# Designing a minibinder for an ECF sigma factor

The target is an RNA polymerase sigma-70 factor of the ECF subfamily, from Pseudonocardiaceae.

Target sequence, possibly a single domain: MEDLLARVAEGDAAAFERLYRDFSGLVFHTVFAVLQDHAQTEEVAQETFLELWSTASRFKRTQGNGAGWVIMIARRRAVDRVRAAQAARERDNLIAHQAPIPTEPDPIEYVLGDAETRQIQAALAALPAEQRELLVQAYIRGVPYREIAAAMGIPVNTVKSRVRLALARLRALVPP

Starting binder: MSKEKREFLKKMFLDLLKKQGNFKEEDKEFAEKISDEELIKRLKKLIKIAFKNLYKKVFYYYF

All structures and binding effects here are computed predictions, not measurements.

## Step 1: position 55

Problem: Would changing the binder's Y to Q at position 55 disrupt binding?

Solution: Yes, predicted binding is severely disrupted. Y55, in the binder's third helix, rests against target E116 and I120, whereas the variant cannot be placed reliably. Glutamine probably cannot replace the broad ring covering I120.

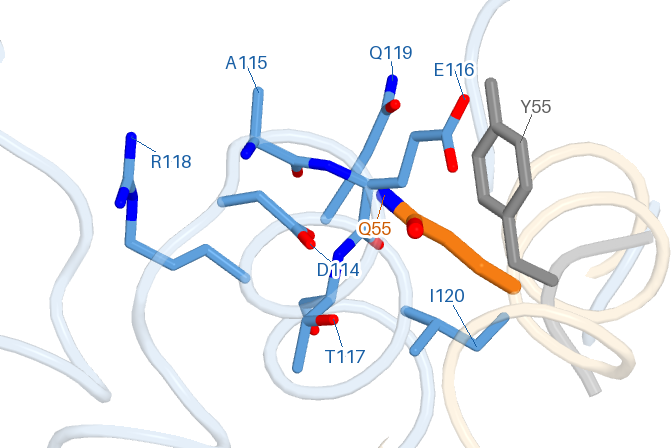
Y to Q at position 55 near target E116 and I120, with the old side chain gray, the new one orange and target residues blue. Here and below, any dashes link polar atoms that lie close in one sampled model; the text counts only contacts that most of the models share.

## Step 2: position 52

Problem: In what direction, if any, would K to R at position 52 move binding?

Solution: Neither way; predicted binding stays about level. Both side chains are positive and form a salt bridge with target D114, so the charge seems to matter more than its carrier. K52 stays.

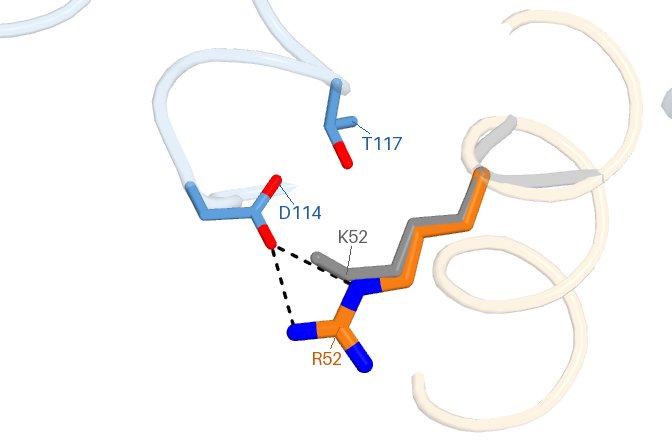
K to R at position 52, with target D114 and T117.

## Step 3: position 19

Problem: Is it correct that K to M at position 19 outperforms the best design so far?

Solution: Incorrect; predicted binding is on par. Methionine keeps this first-helix position's contact with target Y139 and adds G142. However, the binder shifts, and its K57 and V58 lose backbone hydrogen bonds to target R171. Gains and losses may cancel, and K19 stays.

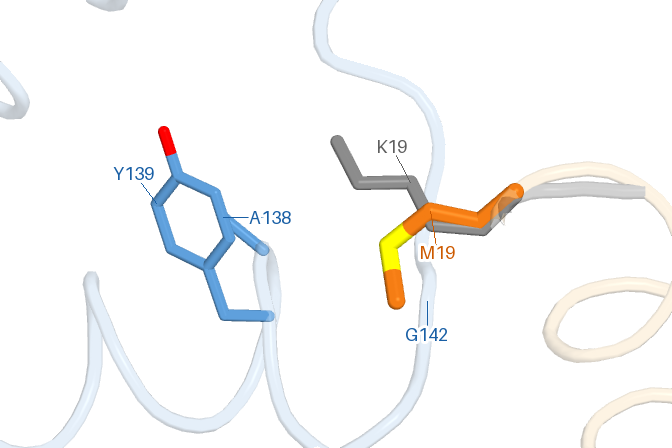
K to M at position 19, with target Y139 and G142.

## Step 4: position 16

Problem: Would L to K at position 16 hurt the binder's grip?

Solution: Yes, the predicted grip is far weaker. L16, in the first helix, lies against target R141 and G142, and the variant finds no dependable binding position. Lysine likely spoils this nonpolar contact while bringing positive charge close to R141.

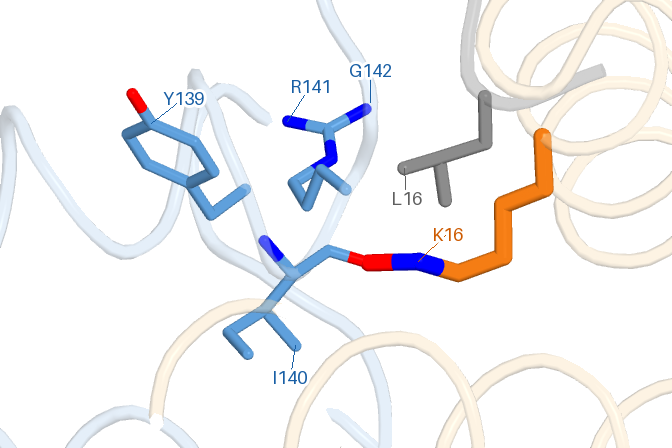
L to K at position 16, with target R141 and G142.

## Step 5: position 57

Problem: Following K to R at position 57, how does the binder compare with the best design so far?

Solution: It is predicted to bind comparably. Arginine keeps the contacts with target Y139 and L167 and hydrogen-bonds to Y139. But the binder moves, losing this position's backbone bond to target R171 and the bridge from binder K52 to target D114. The trade looks even, and K57 stays.

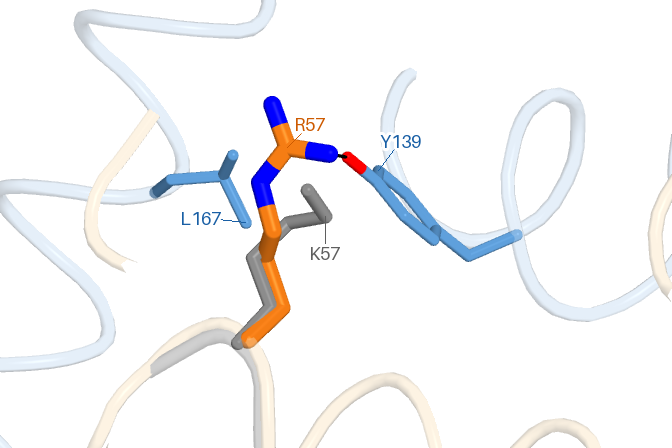
K to R at position 57, with target Y139 and L167.

## Step 6: position 63

Problem: Would F to I at position 63 disrupt binding?

Solution: No, predicted binding looks undisturbed. Neither residue at the binder's tail end touches the target consistently, which probably explains the indifference. F63 is retained.

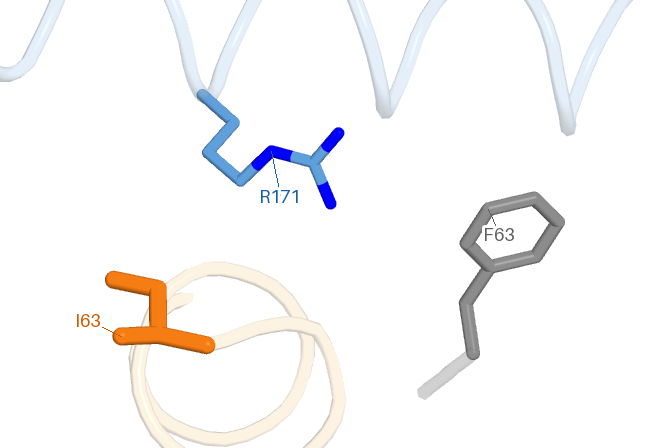
F to I at position 63, with target R171.

## Step 7: position 15

Problem: Which way, if at all, would D to M at position 15 move binding?

Solution: Downward, by prediction. Binder D15 touches target G142 and sits near the like-charged E147. Removing that repulsion might seem helpful, yet the variant's placement becomes uncertain. The contacts do not explain why; perhaps methionine is too long here.

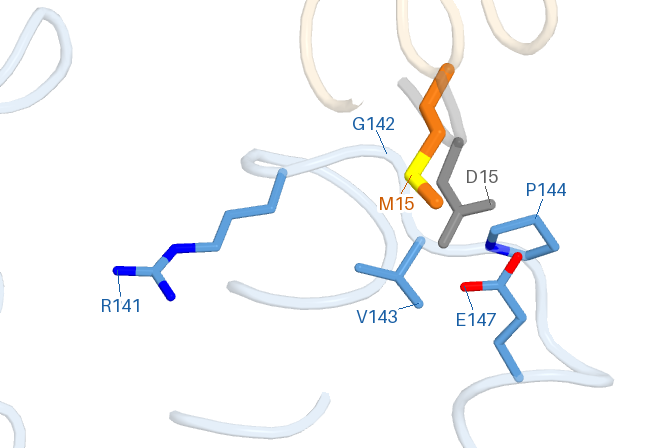
D to M at position 15, with target G142 and E147.

## Step 8: position 16

Problem: Is it correct that L to R at position 16 outperforms the best design so far?

Solution: Incorrect; it is predicted to underperform. Leucine's fit against target R141 and G142 gives way to an unreliable model of the complex. As with lysine, a charged side chain seems a poor substitute for this nonpolar one.

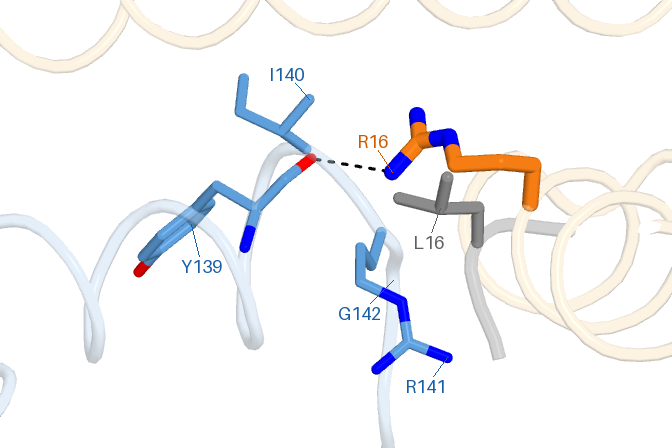
L to R at position 16, with target R141 and G142.

## Step 9: position 8

Problem: Would F to E at position 8 hurt the binder's grip?

Solution: No, it is expected to improve it. F8, in the first helix, only grazes target R141, whereas glutamate forms a salt bridge with it. This charge pairing apparently outweighs losing binder K57's backbone bond to target R171. E8 is carried forward.

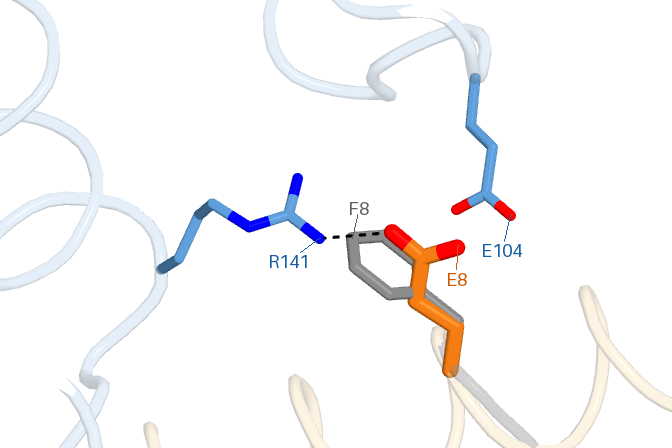
F to E at position 8, with target E104 and R141.

## Step 10: position 16

Problem: Following L to Q at position 16, how does the binder compare with the best design so far?

Solution: It is predicted to bind worse. Glutamine still touches target R141 and adds hydrogen bonds to the backbone of Y139 and I140, while binder K48 loses target V111. Even uncharged, a polar group may cost more to strip of water than its new bonds repay. L16 stays.

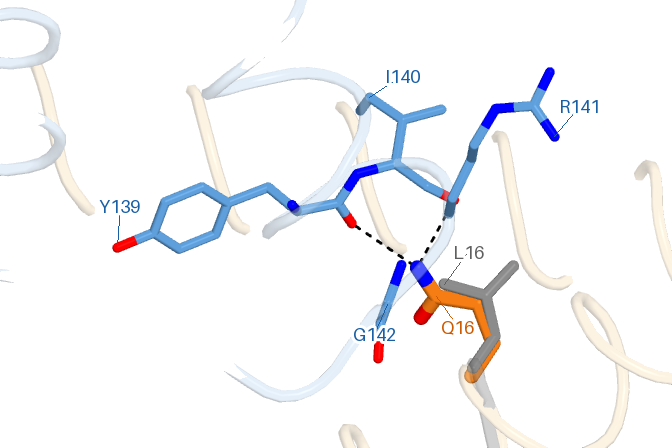
L to Q at position 16, with target Y139, I140 and R141.

## Step 11: position 43

Problem: Would L to Y at position 43 disrupt binding?

Solution: Yes, predicted binding falls sharply. L43, in the third helix, touches target P107, but tyrosine finds no lasting partner. Binder I47 gains target I140, yet binder E8 and M12 lose target R141, and D15 loses G142. The bulky ring may displace the first helix.

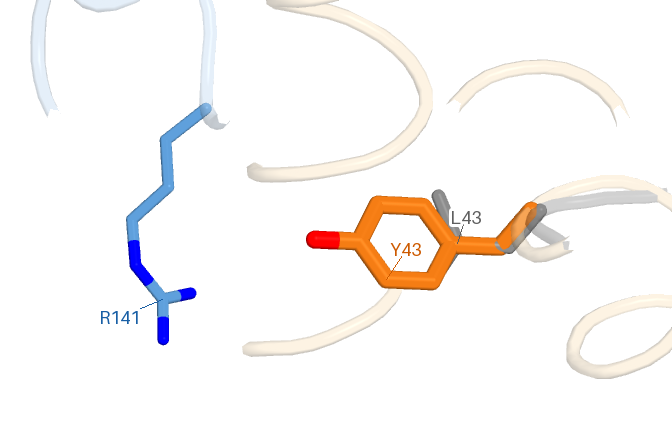
L to Y at position 43, with target R141.

## Step 12: position 51

Problem: In what direction, if any, would F to Y at position 51 move binding?

Solution: Upward, by prediction. The ring stays against target T117, I120, Q121 and I140 but loses I108 and L124, while binder L16 regains target G142. A hydroxyl may suit this partly polar site, though the contacts offer no clear explanation. Y51 is kept.

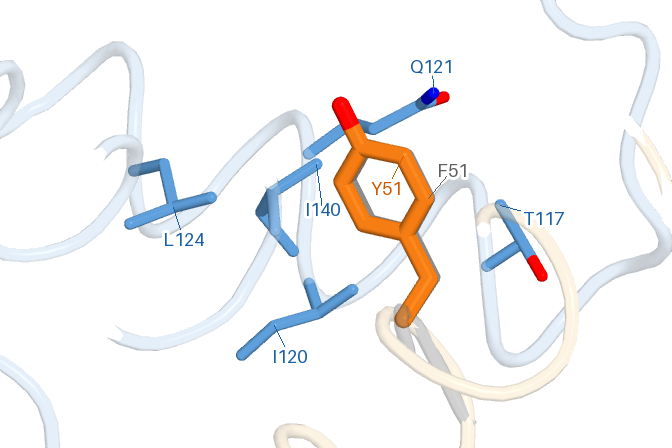
F to Y at position 51, with target T117, I120, Q121 and I140.

## Step 13: position 59

Problem: Is it correct that F to K at position 59 outperforms the best design so far?

Solution: Correct; it is predicted to bind better. F59 leans on target V174, whereas lysine hydrogen-bonds to the backbone at P175 and P176, where exposed oxygens plausibly suit its amino group. Binder Y55 takes over V174 but loses a hydrogen bond to target Q119, and binder V58 leaves target I120. K59 is carried forward.

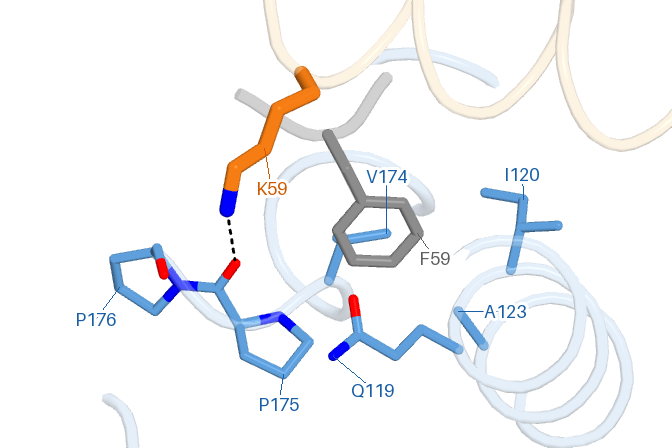
F to K at position 59, with target V174, P175 and P176.

## Step 14: position 43

Problem: Would L to A at position 43 hurt the binder's grip?

Solution: No, predicted binding holds roughly steady. L43 now touches target I108; alanine loses that contact, and binder K48 loses target V111. Leucine's contact thus seems dispensable, suggesting that tyrosine's trouble is its bulk. L43 stays.

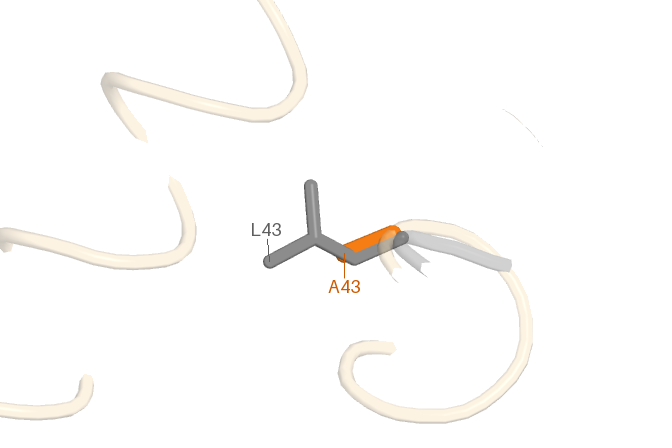
L to A at position 43, with no target residue close enough to draw.

## Step 15: positions 2 and 61

Problem: Following S to N at position 2 and Y to Q at position 61, how does the binder compare with the best design so far?

Solution: It is predicted to bind better. Position 2 has no persistent target contact before or after. In the binder's tail, Y61 only brushes target R171, whereas Q61 makes a backbone hydrogen bond to it. That bond may help, but neither change is tested alone, so neither can be credited. Both are kept.

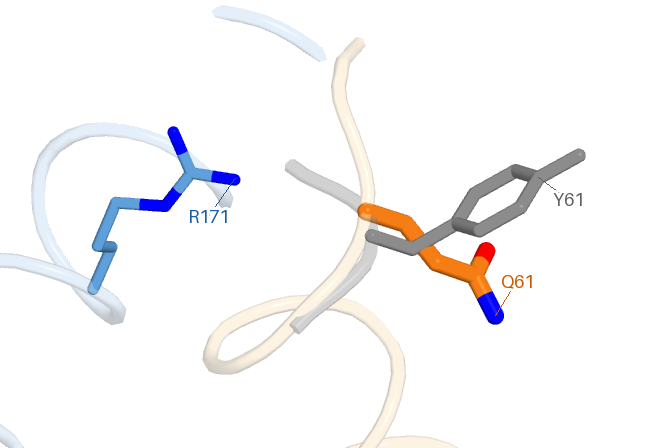
Y to Q at position 61, with target R171.

## Step 16: position 44

Problem: Would K to F at position 44 disrupt binding?

Solution: Yes, predicted binding weakens. K44, in the third helix, scarcely reaches target P107. With phenylalanine the binder shifts: F44 meets target F16, Y20 and F49, binder M1 and K5 reach target W53, and K5 also touches G11. The ring may favor a different aromatic patch that offers a poorer overall fit. K44 stays.

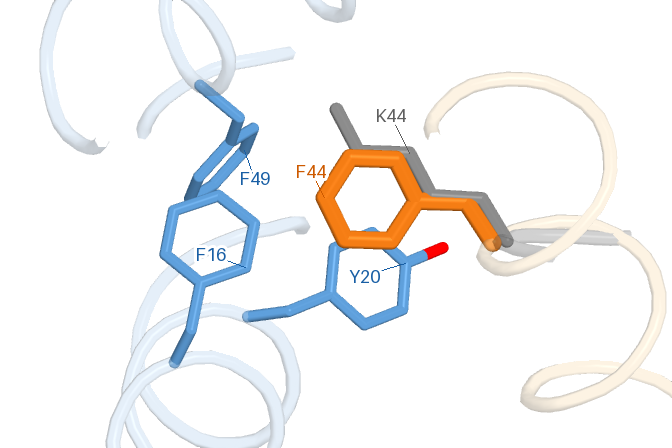
K to F at position 44, with target F16, Y20 and F49.

## The resulting design

The best design comes from step 15 and carries N2, E8, Y51, K59 and Q61. It is predicted to bind far better than the starting binder, with a confidently modelled interface.

Final sequence: MNKEKREELKKMFLDLLKKQGNFKEEDKEFAEKISDEELIKRLKKLIKIAYKNLYKKVKYQYF

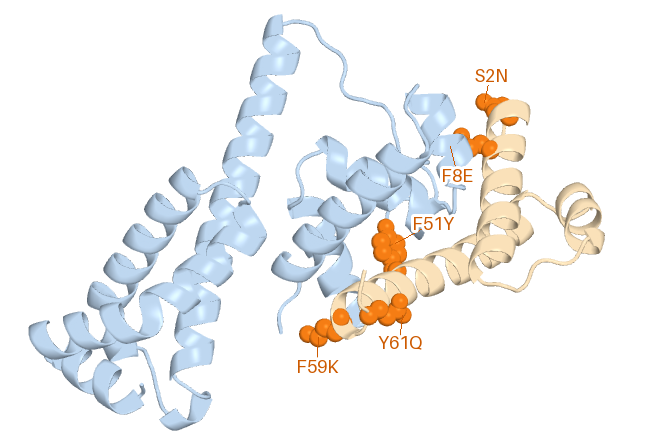
The final complex, with the target pale blue, the binder pale orange and the changed side chains as orange spheres.

## What this target wants

The predictions favor a largely nonpolar third-helix face, with binder Y51, L54, Y55 and V58 covering target I120, L124, I140 and L170. Tyrosine is preferred over phenylalanine at 51 and strongly over glutamine at 55. On the first helix, they favor nonpolar L16 against target R141 and G142, with the short D15 beside it.

Around this core, the models favor complementary polar partners: binder E8 for target R141, K or R at 52 for D114, and K59 for the backbone at P175 and P176. Binder K11 pairs with target E147 but is untested. Binder V58 and Q61 make backbone bonds to target R171, and F63 ends up against L167, A168 and R171.

The predictions argue against polar or charged residues at 16, methionine at 15, tyrosine at 43 and phenylalanine at 44. New contacts alone do not ensure better predicted binding, especially when the binder shifts to make them.